Researcher: The target is a bacterial type II toxin-antitoxin system RelE/ParE family toxin.

Target sequence: MKREVVLSPAATRQFRALRAYDQGLLREAMKTQLQDDDAMQENRNRFRLRRPSEFADFELRARDLRVFYRVAQDQVQVALIGRKRGNALIVEGRRFVL

Starting minibinder sequence: MSEEEKTKEEKIAEKKMDLLRKKLAIFEILVESQPEDKEKEEAILEQVTKSMIGTMKEDKLLSKVDPKVLQELVEEFKKRAREYLKREEEMQ

Predicted structure:
Amino acid sequence: MKREVVLSPAATRQFRALRAYDQGLLREAMKTQLQDDDAMQENRNRFRLRRPSEFADFELRARDLRVFYRVAQDQVQVALIGRKRGNALIVEGRRFVL
Amino acid sequence: MSEEEKTKEEKIAEKKMDLLRKKLAIFEILVESQPEDKEKEEAILEQVTKSMIGTMKEDKLLSKVDPKVLQELVEEFKKRAREYLKREEEMQ
Repeated sequence: MKREVVLSPAATRQFRALRAYDQGLLREAMKTQLQDDDAMQENRNRFRLRRPSEFADFELRARDLRVFYRVAQDQVQVALIGRKRGNALIVEGRRFVL
Repeated sequence: MSEEEKTKEEKIAEKKMDLLRKKLAIFEILVESQPEDKEKEEAILEQVTKSMIGTMKEDKLLSKVDPKVLQELVEEFKKRAREYLKREEEMQ
């Protein structure tokens, strides 16, 4: 069964801040990897996080973009969108060293 | 349903809650994206705390809130972030 992809208020702002090319890339990845496929099955682009979080259980990788999400019933709930740059995650223009 | 405009106090409360939840999400996701390393967990806490303070200074509504109230929000974030870390210690 296909699931609806729903972005949190934060993820919505983060998505809208992406350049148009990156928005298209991410929209396609979320459709093919989260909505039209089993978002809970790991593959080359989907990874389960180490431990439980209120916000996310999985990470989707699309080029250098990172989507953190969890699955609840018939929804994929996206909590955060960021960009991997070397040893850092960039979220809303702020750099967090990993 | 009601279409009344939210009060300034309600808007501020919503922004505080949104900021707290966003920074907790960032914190937890960063910790989960690393091999377990307590020094890195403390560095992540420091980085996200600084980011939270910066966001409060840049926000048109929050930047005008009583500094004591903003400091209480920062302390609440730190408290909940450290509670999350304690749960991690049980999942070896």

Modeller: All structures and binding changes here are computed predictions for each variant, not measurements.

Researcher: How is the thermodynamic favourability of binding affected by I26F, in the binder's first helix?

Modeller: It is predicted to go down sharply. I26 rests against the target's L80 and F96, a hydrophobic patch suited to an aliphatic side chain. With phenylalanine there, the binder has no reliable placement on the target. The ring may be too large or too rigid for the space that isoleucine fills.

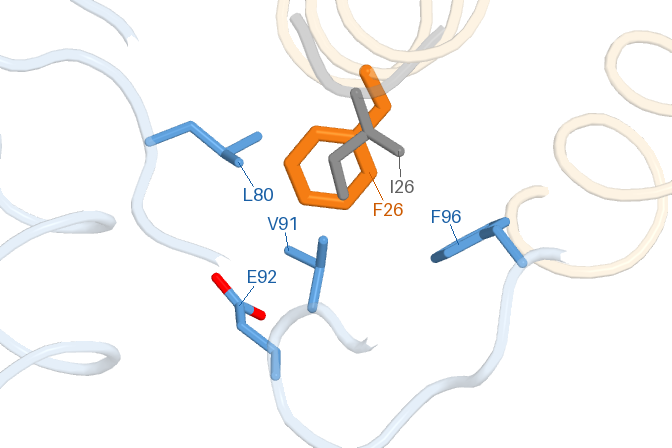
Close-up of binder mutation I26F, with the old side chain in gray, the new one in orange and target residues L80, V91, E92 and F96 in blue. In every panel, a dashed line is a polar contact in that particular model; only those that persist from model to model count as bonds in the text.

Researcher: What happens to affinity for the target when S33V is introduced at the end of that helix?

Modeller: Predicted affinity falls steeply. S33 only grazes the target's F68, yet the valine variant gives no dependable complex. So light a contact does not explain the loss, though a branched side chain might sit badly where the helix turns into a loop.

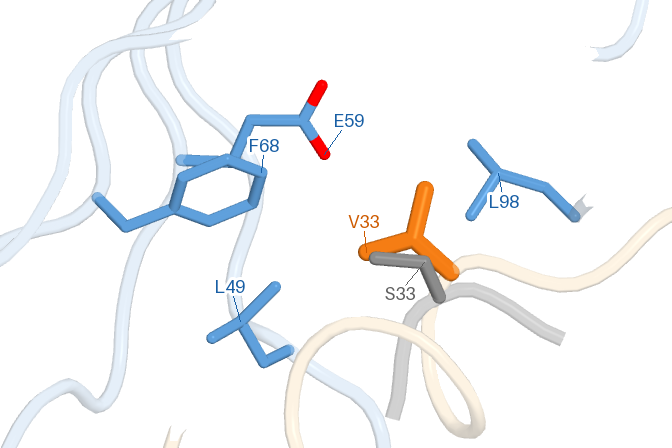
S33V on the binder, with target residues L49, E59, F68 and L98.

Researcher: Is L24Y, also in the first helix, expected to be affinity-enhancing or affinity-reducing?

Modeller: It is expected to be strongly reducing. L24 lies against the ring of the target's F55, and with tyrosine the binding arrangement becomes uncertain. Aromatic rings can pair well, but this spot may lack room for a longer, stiffer side chain with a polar tip.

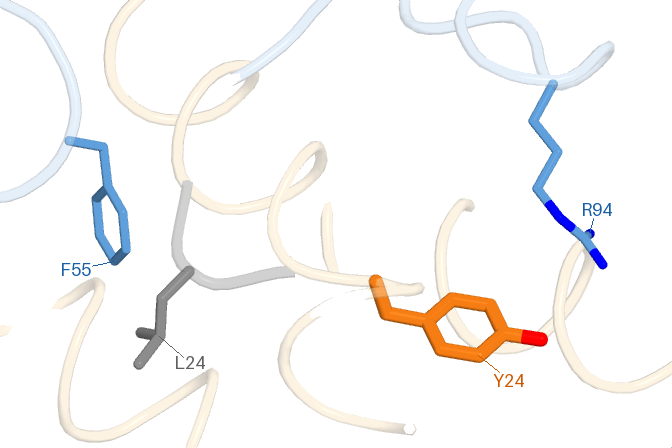
L24Y overlaid on the earlier design's pose, with target residues F55 and R94.

Researcher: How does L30T, further along that helix, affect the favourability of binding?

Modeller: It goes down a long way in the prediction. L30 sits among the target's L89, F96 and L98, and the threonine variant cannot be placed with confidence. Threonine is shorter and carries a hydroxyl, so it probably leaves this oily cluster underfilled while bringing a polar group into it.

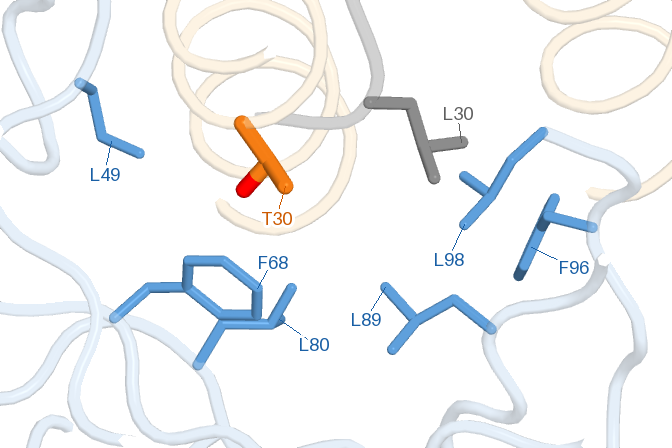
L30T overlaid on the earlier design's pose, with target residues including L89, F96 and L98.

Researcher: What happens to affinity with Q34D, in the loop after the first helix?

Modeller: Modelled affinity falls. Q34 hydrogen-bonds through its backbone to the target's R50, and it both leans on the target's L98 and bonds to that residue's backbone. Aspartate merely brushes L98. The binder's P35 and K40 pick up contacts with R50 and L98 respectively, but its V31 loses a hydrogen bond to R50 and its T55 loses one to the target's R94. L98 ends the target chain, so a negative side chain may be unwelcome near its terminal carboxylate.

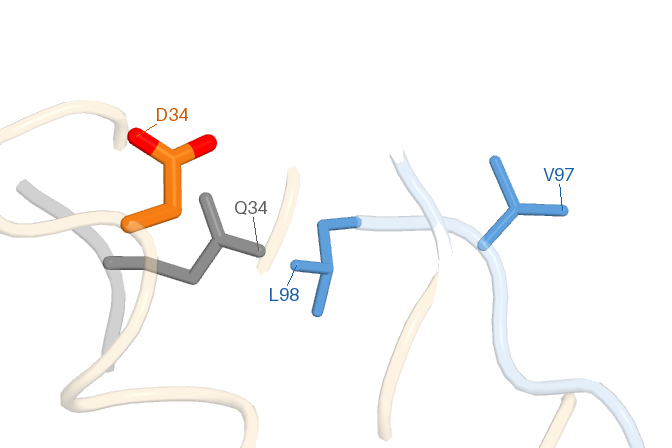
Q34D on the binder, with target residues V97 and L98.

Researcher: Should V31I, back in the first helix, enhance or reduce affinity?

Modeller: It is expected to reduce it greatly. V31 makes a backbone hydrogen bond to the target's R50, which isoleucine could make in principle, yet no trustworthy bound structure emerges. The contacts do not account for such a response to an added methyl group.

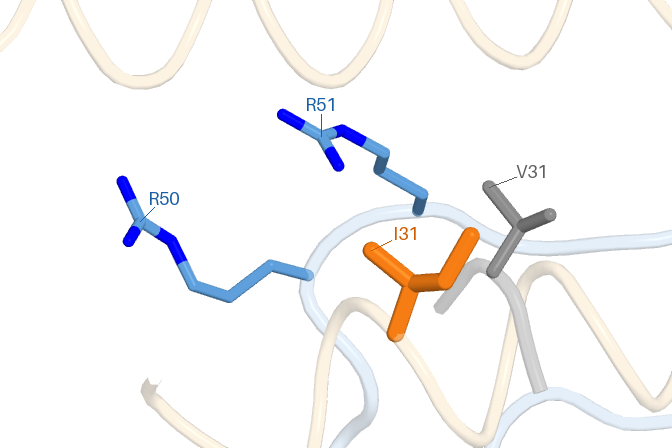
V31I on the binder, with target residues R50 and R51.

Researcher: How is the favourability of binding affected by T55I, in the second helix?

Modeller: The computed favourability drops heavily. T55 hydrogen-bonds to the target's R94, and the variant has no well-defined position on the target. Isoleucine keeps the branched shape but lacks the hydroxyl, which suggests that a polar partner for this arginine matters.

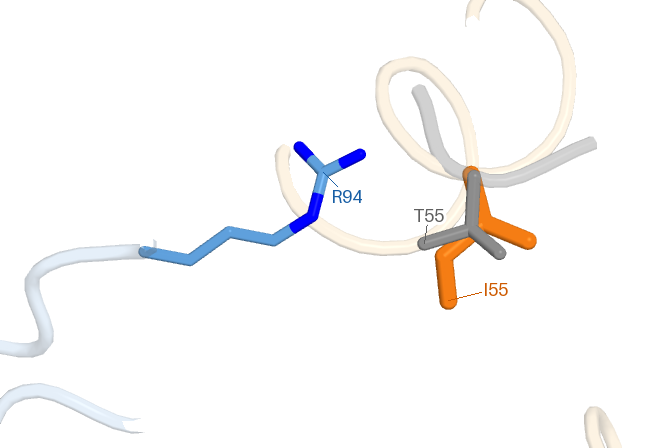
T55I overlaid on the earlier design's pose, with target residue R94.

Researcher: What happens to affinity when K22L goes into the first helix?

Modeller: It is predicted to fall sharply. K22 has mixed surroundings on the target: it touches A10 and forms a salt bridge with E92, but lies near the like charge of R13. Leucine removes the charge, and the complex is no longer reliably modelled. A purely hydrophobic side chain may be a poor match for a site flanked by charged residues.

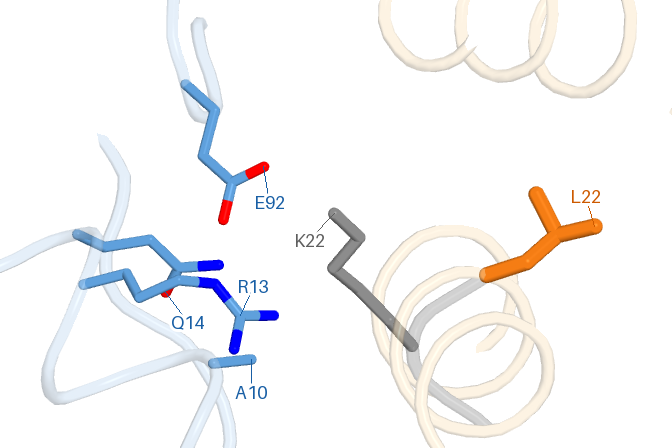
K22L overlaid on the earlier design's pose, with target residues A10, R13, Q14 and E92.

Researcher: Is Q47W, in the second helix, expected to be enhancing or reducing?

Modeller: Strongly reducing, by the prediction. Q47 lies along the target's F96 and V97 and hydrogen-bonds to the backbone of V97. Tryptophan leaves the binder without a convincing fit. Its bulky ring probably cannot reproduce the way glutamine's slender amide meets that strand.

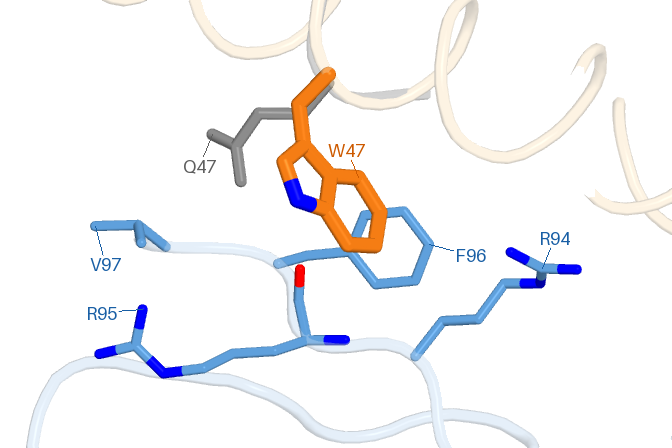
Q47W overlaid on the earlier design's pose, with target residues R94, R95, F96 and V97.

Researcher: And how does Q47N affect the favourability of binding?

Modeller: It is also predicted to go far down, again with no dependable placement. Asparagine keeps the amide but is a methylene shorter. The likely lesson is that reach matters as well as chemistry, because the amide has to get to the backbone of the target's V97. The starting design is still the running best.

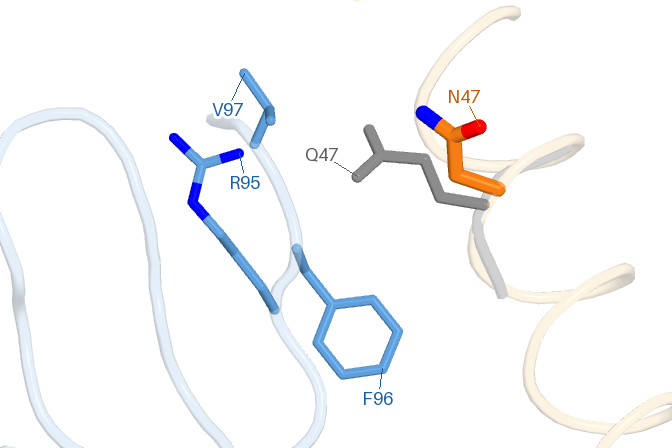
Q47N overlaid on the earlier design's pose, with target residues R95, F96 and V97.

Researcher: What happens to affinity when E32A is introduced near the end of the first helix?

Modeller: Predicted affinity rises greatly. E32 rests on the target's L49 and R51. Alanine keeps the L49 contact and adds a backbone-to-backbone hydrogen bond with the target's R50. Elsewhere, the binder's E41 switches its salt bridge from R51 to R50, and its E28 gains a hydrogen bond to the backbone of the target's E54, while coming near that residue's like charge. A small, helix-friendly side chain plausibly lets the main chains draw close enough to pair. E32A is carried forward as the running best.

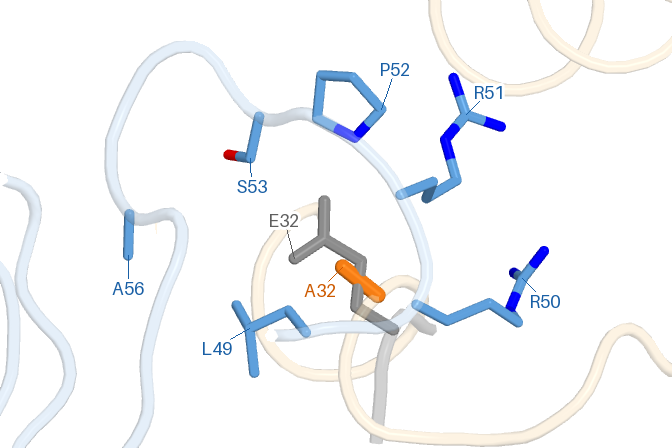
E32A on the binder, with target residues including L49, R50 and R51.

Researcher: On that background, is R21K in the first helix expected to enhance or reduce affinity?

Modeller: It is expected to do neither. R21 forms a salt bridge with the target's E54 and leans on its F55, whereas lysine only skims F55. A like-charge approach between the binder's R87 and the target's R51 also disappears. Either the salt bridge contributes little or the changes offset each other. R21 stays.

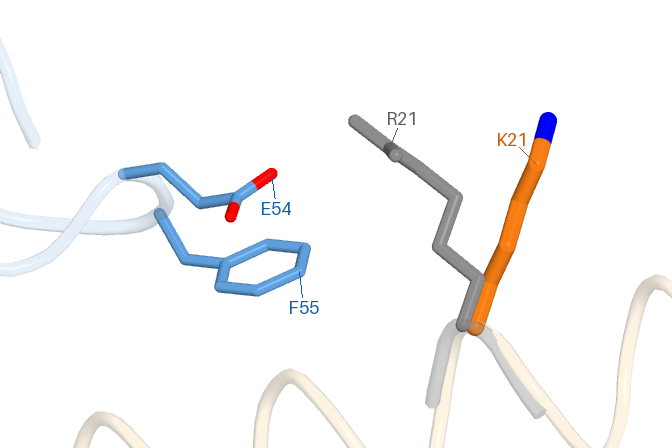
R21K on the binder, with target residues E54 and F55.

Researcher: How is the favourability of binding affected by Q47I?

Modeller: It goes down steeply in the prediction, and the bound arrangement becomes uncertain. Isoleucine could offer a hydrophobic surface to the target's F96 and V97, but its side chain cannot hydrogen-bond to the V97 backbone. Together with the tryptophan and asparagine rounds, this points to a need for both the length and the amide of glutamine.

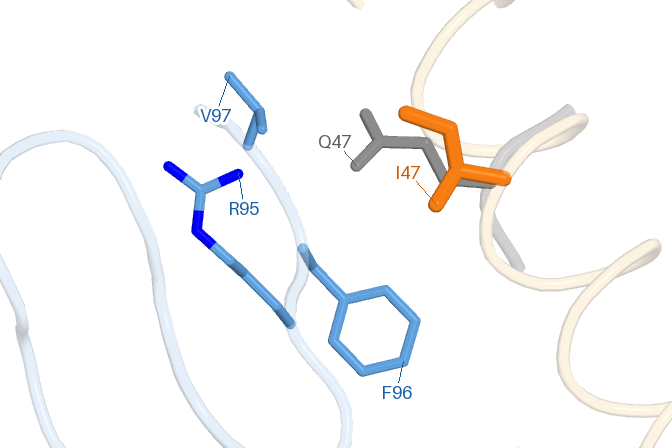
Q47I overlaid on the earlier design's pose, with target residues R95, F96 and V97.

Researcher: What happens to affinity with Q34S in the loop?

Modeller: Modelled affinity holds about steady. Serine keeps the backbone hydrogen bond to the target's R50 and gives up the packing against its L98. Meanwhile the binder's E36 settles against R50 and its K40 bonds to the L98 backbone, so neighbouring residues may make up the difference. The mutation is not kept.

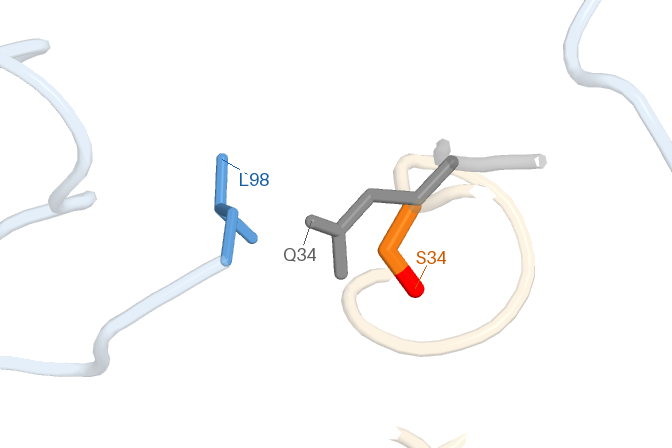
Q34S on the binder, with target residue L98.

Researcher: Is E28F, in the first helix, expected to be enhancing or reducing?

Modeller: It is expected to be severely reducing. E28 hydrogen-bonds to the target's S53 and the backbone of E54, and lies against F55, despite the nearby charge of E54. Phenylalanine finds no stable contact, and the binder shifts. Its L30 leaves the target's L89, its V31 loses the bond to R50, and its K23 moves away from the target's R94. The large ring seems hard to accommodate against this target loop.

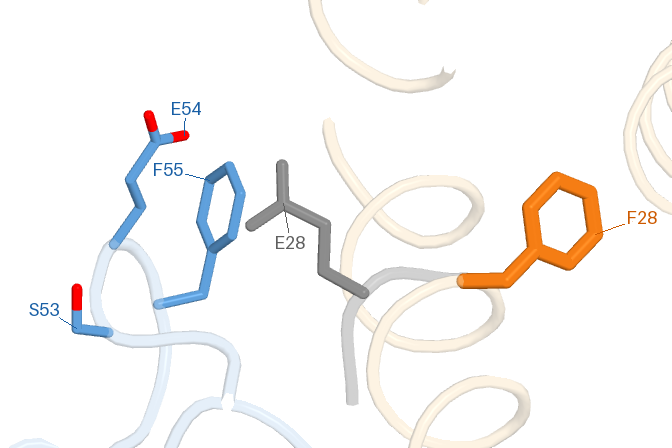
E28F on the binder, with target residues S53, E54 and F55.

Researcher: How does Q34A affect the favourability of binding?

Modeller: The computed favourability goes far down. Alanine loses the contact with the target's L98, and its backbone bonds to the target's R51 instead of R50. The binder's V31 also bonds to R51, and its I26 and F27 gain contacts with the target's V91 and F96. However, the binder's K22 parts from the target's A10, R13 and E92. Serine also loses the L98 packing and is tolerated, so the wider rearrangement is the likelier cause. With aspartate considered too, a neutral polar residue seems to suit this position.

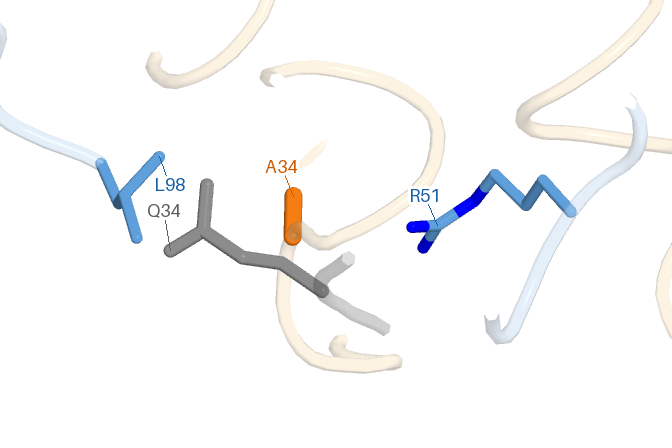
Q34A on the binder, with target residues R51 and L98.

Researcher: What happens to affinity when E28G is introduced?

Modeller: It is predicted to stay about level. Glycine makes only glancing contact with the target's S53 and F55. The binder's I29 takes up packing against F55 as its L24 lets go. Its V31 and A32 gain backbone bonds to the target's R51, while V31 and Q34 lose theirs to R50. The glutamate's hydrogen bonds therefore look dispensable, which supports bulk as the trouble with phenylalanine. The running best is unchanged.

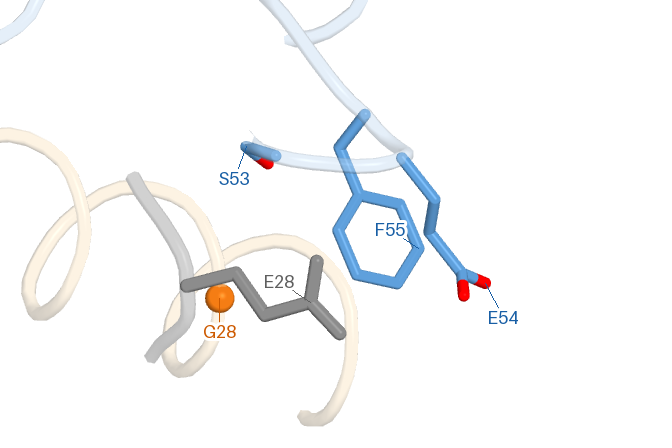
E28G on the binder, with target residues S53, E54 and F55.

Researcher: Is E28I expected to enhance or reduce affinity?

Modeller: Neither, according to the prediction. Isoleucine keeps the contact with the target's F55, which the binder's I29 now shares, and sheds both the glutamate's hydrogen bonds and its like-charge approach to the target's E54. In the binder's third helix, Y84 loses hydrogen bonds to the target's R51 and P52, and E88 loses its salt bridge to R51. Gains and losses may roughly cancel, and E28 stays.

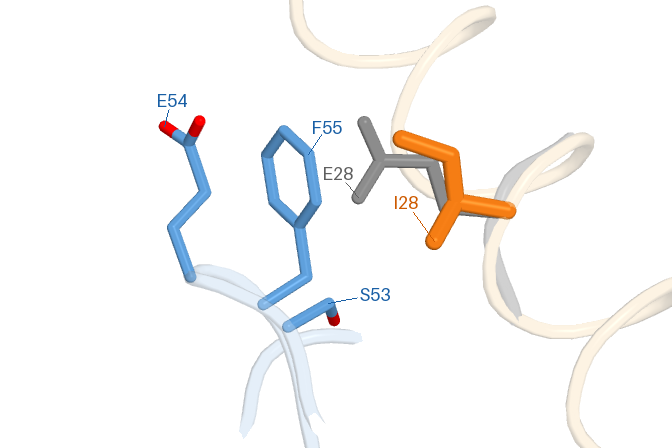
E28I on the binder, with target residues S53, E54 and F55.

Researcher: How is the thermodynamic favourability of binding affected by K22T?

Modeller: It is predicted to go up. Threonine keeps the contact with the target's A10 and gives up the packing and salt bridge with E92, but it hydrogen-bonds to the target's R13, where lysine presents a like charge. The binder's I26 and I29 gain contacts with the target's V91 and F55, and its A32 pairs backbones with R51, while its V31, Q34 and E41 lose their links to R50. Exchanging repulsion for a hydrogen bond is a plausible reason. Leucine's side chain offers no such bond, although that round lacks E32A, so the comparison is imperfect. K22T joins the running best.

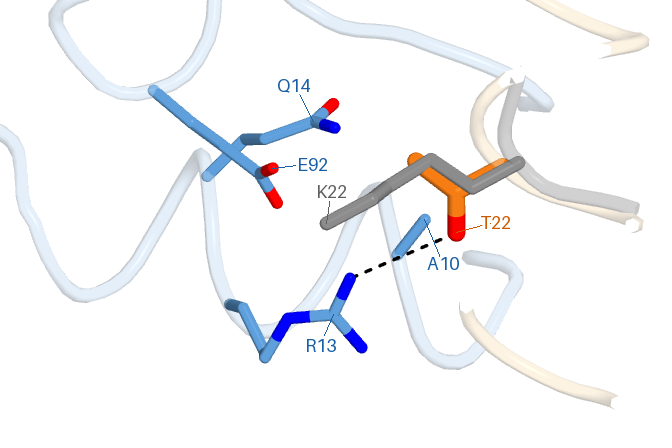
K22T on the binder, with target residues A10, R13, Q14 and E92.

Researcher: Which design comes out best overall?

Modeller: The one carrying E32A and K22T. Its interface is confidently modelled, and it is predicted to bind far better than the start.

Final sequence: MSEEEKTKEEKIAEKKMDLLRTKLAIFEILVASQPEDKEKEEAILEQVTKSMIGTMKEDKLLSKVDPKVLQELVEEFKKRAREYLKREEEMQ

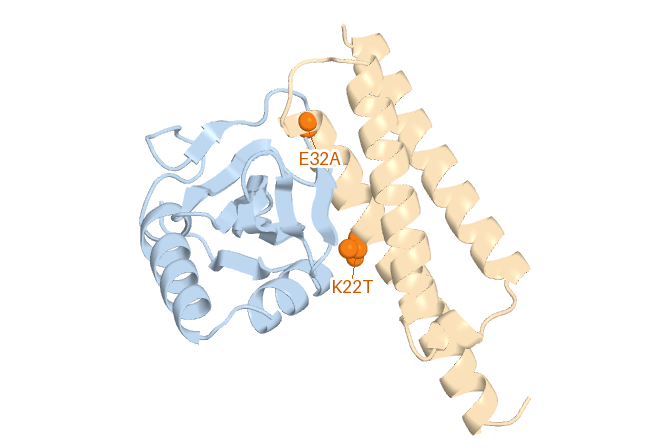
The whole final complex, with the target in pale blue, the binder in pale orange and the changed side chains, T22 and A32, as orange spheres.

Researcher: What does this target want from a binder?

Modeller: The predictions favour an aliphatic centre on the binder's first helix. I26, I29 and L30 cover the target's strand residues F68, L80, L89, V91 and F96, while the binder's L24 and A25 meet the target's F55. On the second helix, they favour glutamine at 47, reaching the backbone of the target's V97, and threonine at 55, bonding to the target's R94. Alanine is preferred at 32, where the main chain pairs with the target's R50 and R51, and so is a small hydrogen-bonding residue at 22, facing the target's R13. Binder position 34 accepts neutral, polar glutamine or serine, 21 accepts arginine or lysine, and 28 accepts glutamate, glycine or isoleucine.

The predictions argue against the aromatic replacements at binder positions 24, 26, 28 and 47, shorter polar residues at 30 and 47, and aspartate or alanine at 34. They also disfavour the hydrophobic replacements at 22, 33, 47 and 55, and even the slight enlargement of V31 to isoleucine.